Mutations in an antibody Fv modelled against a phosphopantetheine-binding protein

The starting design was an antibody Fv that sat across an acidic, partly hydrophobic helical face of a phosphopantetheine-binding protein from Pseudomonadota. All structures and effects described here were computed by structure prediction, and none was confirmed by experiment.

Target sequence: METLELLQEFIKRRVPNPPENVTLESKLEEVGVDSLTLLDLMFDMEDKFGVRMPDDLPRPETVGELIEIFEKLKPADAAIPNE

Starting design: VH: EVQLQQSGPELVQPGASVKISCKTSGYTITRHPYHWVKQSHGKSLEWIGGINHGGRRTSYKQSFKDKATLTVDKSSSTAYMELNSLTSEDSAVYYCATHSLLYWGQGTLVTVSA VL: DILLTQSPAILSVSPGERVSFSCRASQSVSDNLHWFQQRINGSPRLLIEYASQPASGIPSRFSGSGSGTDFTLTINSVESEDIADYYCQQTETLPVTFGSGTKLEIK

A model of the two together, with the target as the first chain:
């Protein structure tokens, strides 16, 4: 899953002591993703996929829930001019 | 090794607008969002908001939604913040920052004359 | 918004002394509390992230502790270059907020 790999890479670069293995079941809080980090991650993913996440979505608790949000918003035909 | 270079000091009159620039250079494997922070003289730091690198998505602290406008020129890796309807309460040093507030610019002093 | 209260406003110590900075949050921020140093005419510099994790390149004399609502930054032997303002910052809940700061002076 491309989105999971990007998220794993982001966590390893940002979080000082990342968990050994980040999976779909991992809780965002337990991997060190606080609200500022989540905001920046959402900013990055929106740039990557050229989409806009609605402001009123429930805050995800797990990596899998976050990925589901992005996958629903990431149509395959979306152009990403900044990529 | 990320470097953020902000525009120089501004002396402006009440009611005017000012636009501050923040140019990033250095290591850029991942494009990082920009954040802006206000520091009034002798006071703490206050997060204003952030903008993604592509400039399409912003998030503002509520008190700044009608005061600040964030934009990005992606081709030059330059973020901008415009402050409108300036008053003496807007006199401050304004910082840009990236990497979730890890790397900071040198700050831009804005002085609103009485 | 989460209020961060730092005390005292000013610490004045002699070189080599141990000093502690207090930061209290108006509600739990878990471990999402960070410490910054700002020297005169300087930009904020990250010292400690996630309550207790030193940032890269930070001298070992700096340490952090606490969780929830009560946090401490400690310098175990103050040096003259430590003259600065020190701020706590929380990232648990948007908007990001900072404490009012504690000024460290060297006698």
């Amino acid at each position: 899953m491309e989105t999971l790999e990007l998220l794993q890479e982001f966590i390893k670069r940002r979080v000082p002591n990342p968990p050994e293995n980040v999976t779909l079941e991992s809780k965002l809080e337990e991997v060190g993703v606080d609200s500022l980090t989540l905001l920046d991650l959402m900013f990055d993913m929106e740039d990557k996929f050229g989409v806009r996440m609605p402001d009123d979505l429930p805050r995800p608790e797990t990596v899998g829930e976050l990925i589901e949000i992005f996958e629903k918003l990431k149509p395959a035909d979306a152009a990403i001019p900044n990529e | 090794e990320v470097q953020l270079q902000q525009s120089g000091p501004e002396l402006v009159q009440p009611g005017a607008s000012v636009k501050i620039s923040c140019k990033t250079s250095g290591y850029t494997i991942t494009r990082h969002p920009y954040h802006w922070v206000k520091q009034s003289h002798g006071k703490s730091l206050e997060w204003i908001g952030g903008i993604n690198h592509g400039g399409r998505r912003t998030s503002y602290k509520q008190s700044f939604k009608d005061k600040a406008t964030l934009t990005v020129d992606k081709s030059s890796s330059t973020a901008y913040m415009e402050l409108n309807s300036l008053t003496s309460e807007d006199s401050a040093v304004y910082y840009c920052a990236t990497h979730s507030l890890l790397y900071w610019g040198q700050g831009t002093l804005v002085t609103v004359s009485a | 918004d989460i209020l961060l209260t730092q005390s005292p406003a000013i610490l004045s110590v002699s070189p080599g002394e141990r000093v502690s900075f207090s930061c209290r949050a108006s509600q739990s921020v878990s471990d999402n509390l960070h410490w910054f140093q700002q020297r005169i005419n300087g930009s904020p510099r990250l010292l400690i992230e996630y309550a207790s994790q030193p940032a890269s390149g930070i001298p070992s004399r700096f340490s952090g502790s606490g969780s929830g609502t009560d946090f401490t930054l400690t310098i175990n032997s103050v040096e003259s270059e430590d003259i600065a303002d020190y701020y706590c910052q929380q990232t648990e809940t948007l908007p990001v907020t900072f404490g009012s700061g504690t000024k460290l002076e060297i006698k």

Numbering is sequential along each chain. Binder residues are marked heavy or light, and unmarked residues belong to the target. The heavy chain covered L39, D40, F43, E46 and D47, the light chain lay against P16, D34 and S35, and both CDR3 loops met at L36. Each step was made on the reference, the best design so far, and compared with it.

Step 1 introduced heavy R57->M and heavy H99->L, and computed binding went up. In CDR-H2, the arginine had formed salt bridges with E46 and D55 but lay near the like-charged R52. Methionine gave up those bridges and added M42 to its packing against F43 and E46, while heavy N52 gained hydrogen bonds to E46 and the F43 backbone. In CDR-H3, leucine packed against R14, which histidine had only grazed. Better nonpolar packing may explain the gain, and both mutations were carried forward.

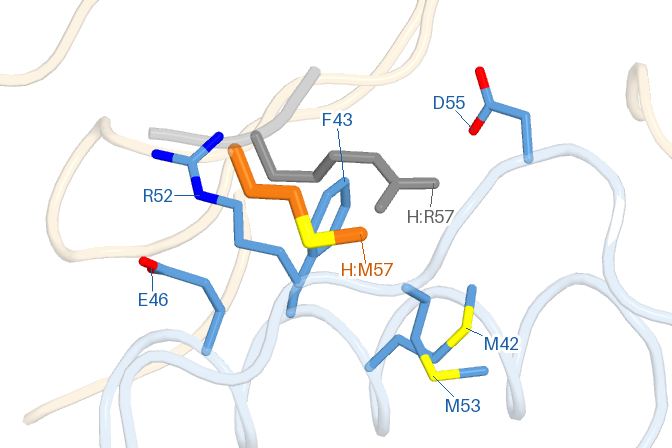
Heavy R57->M near M42, F43, E46 and D55, with the old side chain gray, the new one orange and target residues blue. Each close-up shows one of several predicted models, with close polar atoms joined by dashes; a bond that most other predictions lack is treated as absent in the text.

Step 2, heavy S100->I with light Y50->N, left predicted binding about the same. Isoleucine kept the contact with L36 but lost the serine's hydrogen bonds to R14 and D40. In CDR-L2, asparagine hardly reached P16 and dropped the tyrosine's bond to the G32 backbone. These contacts appeared dispensable, and the reference stood.

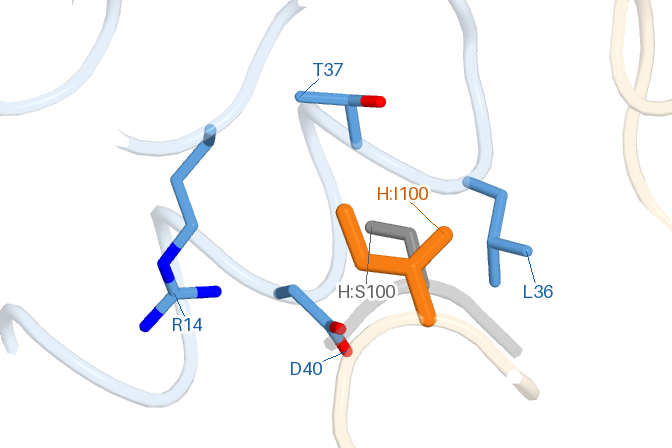
Heavy S100->I beside R14, L36 and D40.

In step 3, heavy N52->S and light V96->P were computed to be roughly neutral and were not kept. The shorter serine still packed on F43 and bonded to E46, although it and heavy H53 lost their bonds to D47. Proline in CDR-L3 largely withdrew from L36.

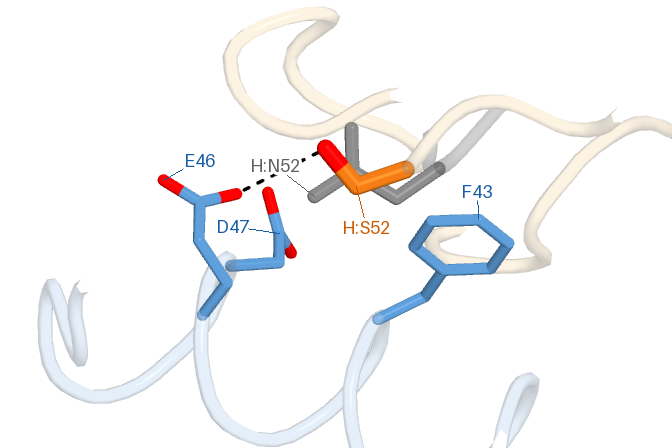
Heavy N52->S beside F43, E46 and D47.

Step 4 paired light Y50->F with light L94->S and was predicted to diminish binding. Phenylalanine lost the bond to G32 but packed against P16, G32 and D34. Serine removed the leucine's packing on S35 and L39. Since step 2 had tolerated losing the tyrosine, the small polar residue in CDR-L3 was the likelier cause.

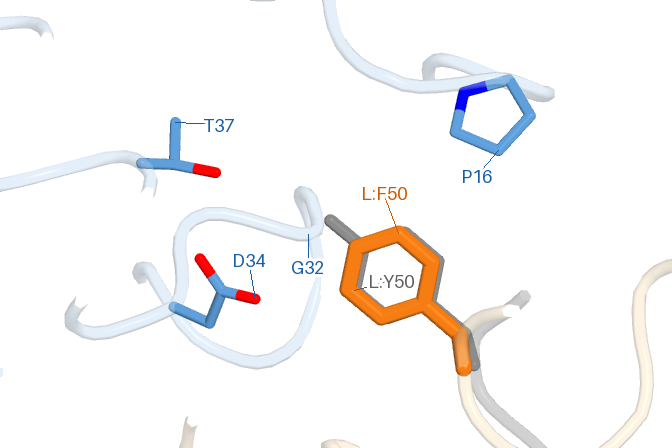
Light Y50->F beside P16, G32 and D34.

With heavy H35->F and light E92->D in step 5, computed binding barely moved. The phenyl ring in CDR-H1 traded the histidine's hydrogen bond to D40 for packing on L36 and F43, and heavy S100 also let go of D40. Aspartate kept the backbone bond to S35 but not that to R59. Nonpolar contact may have offset the polar losses, and the reference was unchanged.

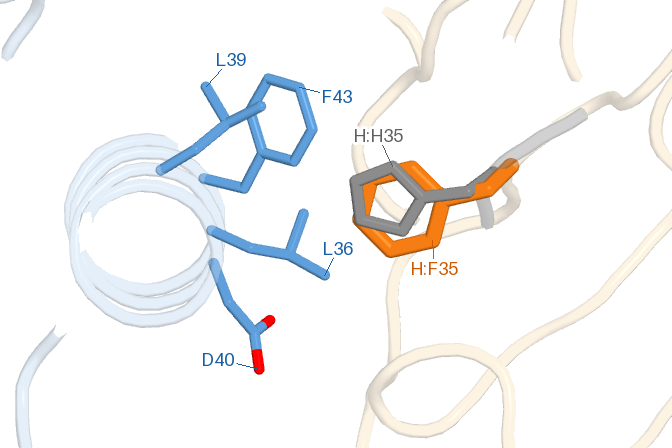
Heavy H35->F among L36, L39, D40 and F43.

Step 6 combined heavy R31->K and light T91->Y, and predicted binding was weaker. Lysine did not maintain the arginine's salt bridge with E83. The threonine in CDR-L3 had hydrogen-bonded to D34 and paired backbone to backbone with S35, whereas the bulkier tyrosine only packed against D34 and L36. Either loss could have contributed.

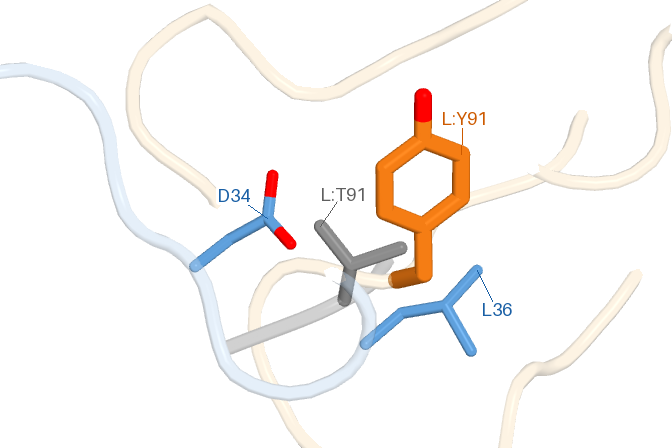
Light T91->Y beside D34 and L36.

In step 7, heavy P33->L and heavy G50->L were predicted to destabilize the complex severely, and no reliable binding arrangement emerged. The proline had rested on D40 and F43, with the glycine just at the edge of F43. Larger side chains may have crowded this close approach, although there were no dependable new contacts to confirm it.

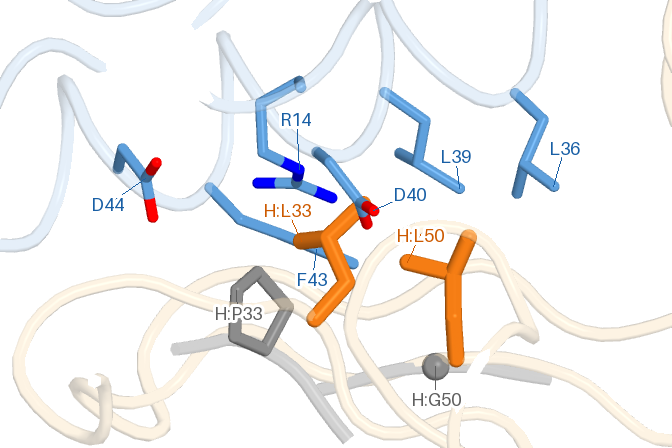
Heavy P33->L and heavy G50->L laid onto the earlier design's pose, near L39, D40 and F43.

Heavy I51->M and heavy H53->R, in step 8, had no clear effect on computed binding and were set aside. Methionine, like isoleucine, only skimmed F43. Arginine kept the bond to D47, which came from the backbone and so needed no particular side chain.

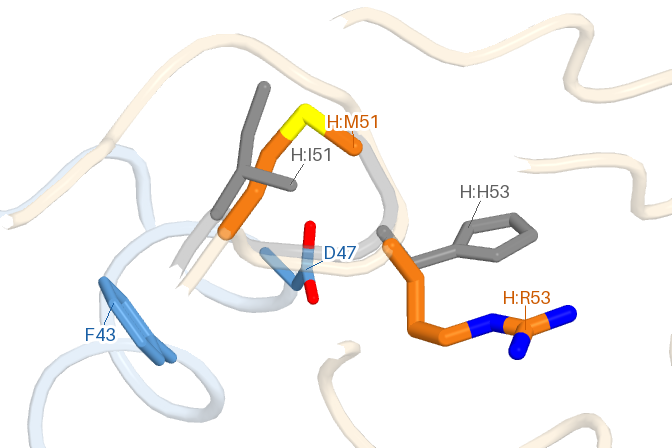
Heavy H53->R and heavy I51->M near F43 and D47.

Step 9 brought in heavy R31->N and light Y50->N, with little change in predicted binding. The salt bridge to E83 disappeared, as did the bond to G32 and most contact with P16. The reference stayed, but the apparently expendable E83 bridge pointed to light T91->Y as the liability in step 6.

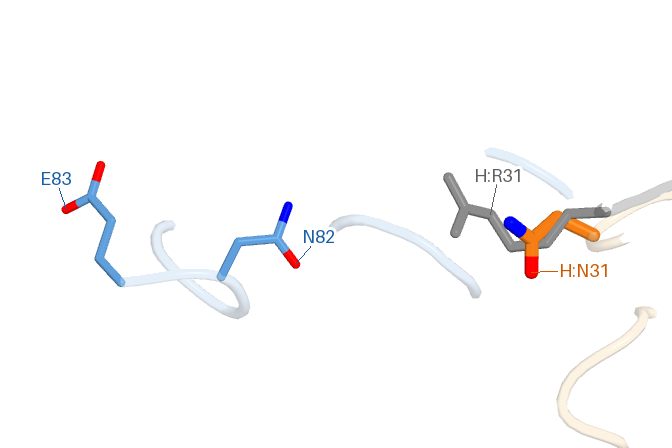
Heavy R31->N near N82 and E83.

Step 10, heavy N52->D with heavy L101->Y, was computed to be strongly unfavorable, and the Fv could no longer be placed with confidence. Aspartate would put a negative charge beside E46 and D47, where asparagine had donated hydrogen bonds. Tyrosine would add bulk where the CDR-H3 leucine met L36. Repulsion and crowding were both plausible and could not be separated.

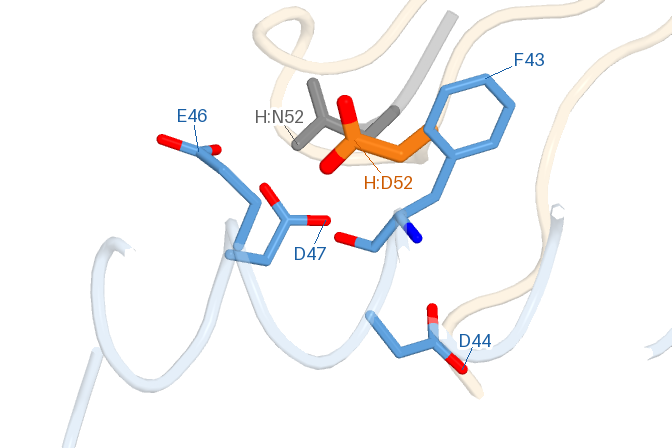
Heavy N52->D laid onto the earlier design's pose, near F43, E46 and D47.

For heavy S100->V and light Y50->M in step 11, computed binding held level, and neither was adopted. Valine replaced the serine's side-chain hydrogen bonds with packing on R14 and D40, while keeping L36 and the backbone bond to D40. Methionine only brushed G32. Both positions again seemed permissive.

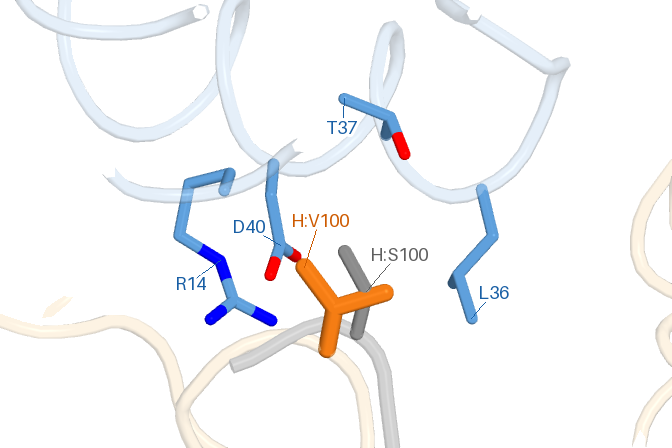
Heavy S100->V beside R14, L36 and D40.

In step 12, heavy I51->F and heavy S59->G lowered computed binding. Phenylalanine remained marginal to F43, and glycine removed the serine's contact with L39. Elsewhere in CDR-H2, heavy M57 left M42 and heavy G54 lost its bond to D47. A shift of the loop may have outweighed a new salt bridge between heavy R56 and D55.

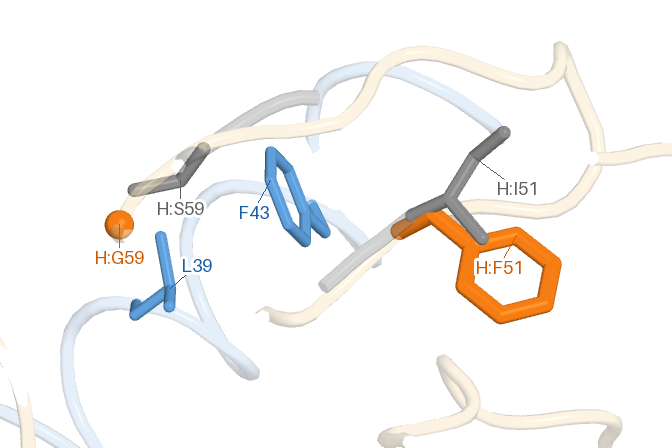
Heavy S59->G and heavy I51->F near L39 and F43.

Step 13 joined light S30->M to light T91->Y and was predicted to destabilize the complex. Methionine in CDR-L1 exchanged a hydrogen bond to E29 for packing. Tyrosine again lost the bonds to D34 and S35, and this time heavy S100 and heavy L101 came off L36. Together with step 6, this suggested that the ring fitted poorly between the CDR3 loops and the target.

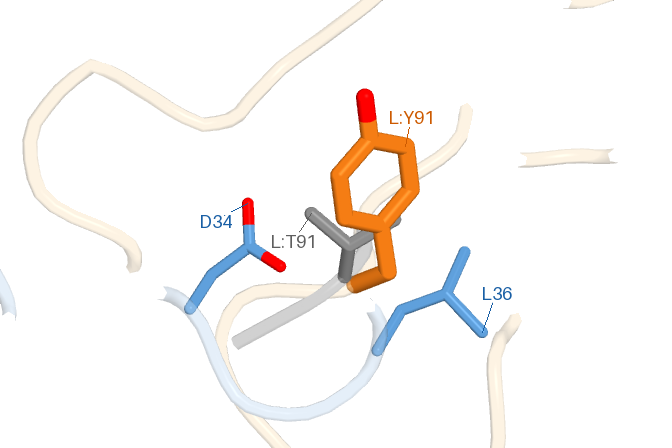
Light T91->Y against D34 and L36.

Step 14 introduced heavy H32->E and light N32->F, which were predicted to boost binding. The CDR-H1 histidine had made no lasting contact, whereas glutamate formed salt bridges with R13 and R14, a basic patch on this acidic face. In CDR-L1, phenylalanine spread across E29, G32 and D34, where asparagine had reached only D34. Heavy S100 lost some contact with L36 and D40. Either mutation could have supplied the gain, and both entered the reference.

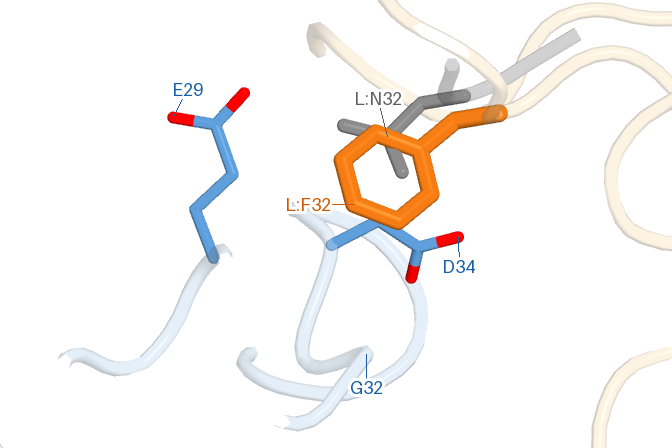
Light N32->F against E29, G32 and D34.

With heavy M57->R and light S30->N in step 15, predicted binding was weaker. Asparagine preserved the hydrogen bond to E29. Arginine recovered its salt bridges with E46 and D55, but packing on M42 was lost, as were the bonds from heavy N52 to E46 and the F43 backbone.

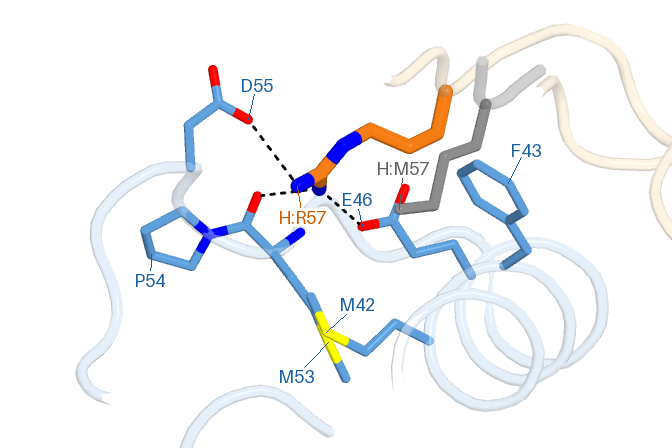
Heavy M57->R near M42, F43, E46 and D55.

In step 16, heavy M57->R came with light T93->D, and computed binding went down. The CDR-L3 aspartate stayed peripheral, and arginine brought the same losses as before. No close approach to R52 appeared this time, so the recurring penalty more likely reflected poorer packing and hydrogen bonding than repulsion.

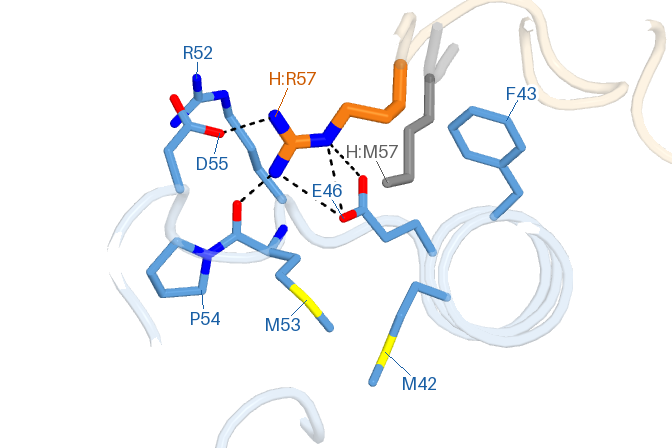
Heavy M57->R beside M42, F43, E46, R52 and D55.

Step 17, light S30->K with light L94->M, left computed binding essentially unchanged and was not retained. Lysine formed a salt bridge with E29, and methionine kept S35 but lost L39. These changes may have cancelled, so the lost L39 contact did not by itself clearly explain step 4.

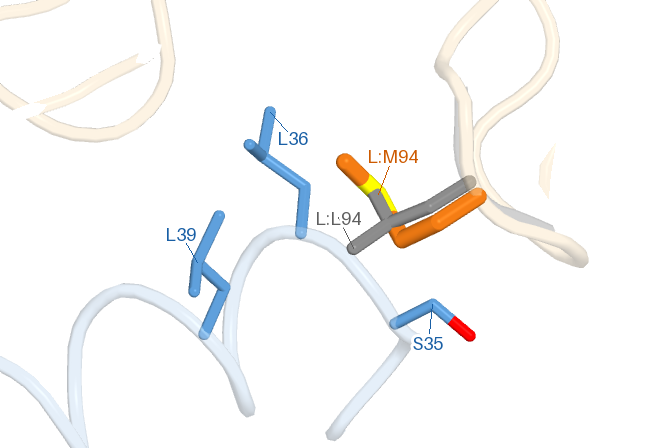
Light L94->M near S35, L36 and L39.

The best design was that of step 14, carrying heavy H32->E, heavy R57->M, heavy H99->L and light N32->F. Its predicted binding was stronger than that of the start, and its interface was modelled with moderate confidence.

Final design: VH: EVQLQQSGPELVQPGASVKISCKTSGYTITREPYHWVKQSHGKSLEWIGGINHGGRMTSYKQSFKDKATLTVDKSSSTAYMELNSLTSEDSAVYYCATLSLLYWGQGTLVTVSA VL: DILLTQSPAILSVSPGERVSFSCRASQSVSDFLHWFQQRINGSPRLLIEYASQPASGIPSRFSGSGSGTDFTLTINSVESEDIADYYCQQTETLPVTFGSGTKLEIK

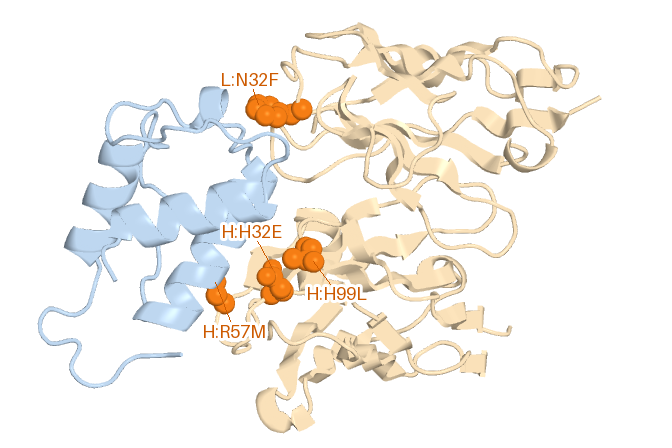
The final complex, with the target pale blue, the binder pale orange and side chains that differ from the start as orange spheres.

Overall, the predictions favored nonpolar cover of L36, L39, M42 and F43, edged by suitably placed polar groups. Methionine at heavy 57 suited the M42 and F43 patch better than arginine, despite the acidic residues nearby. The favorable pairs also placed leucine at heavy 99 against R14, glutamate at heavy 32 facing R13 and R14, and an aromatic ring at light 32 over E29, G32 and D34. A neutral hydrogen-bond donor at heavy 52, threonine at light 91 and a sizeable nonpolar residue at light 94 appeared worth keeping, whereas heavy 31, heavy 100 and light 50 tolerated variety. Because mutations came in pairs, the cautions remained inferences: the predictions argued against added bulk at heavy 33, 50 and 101 or light 91, negative charge at heavy 52, and trimming the side chains at heavy 59 and light 94.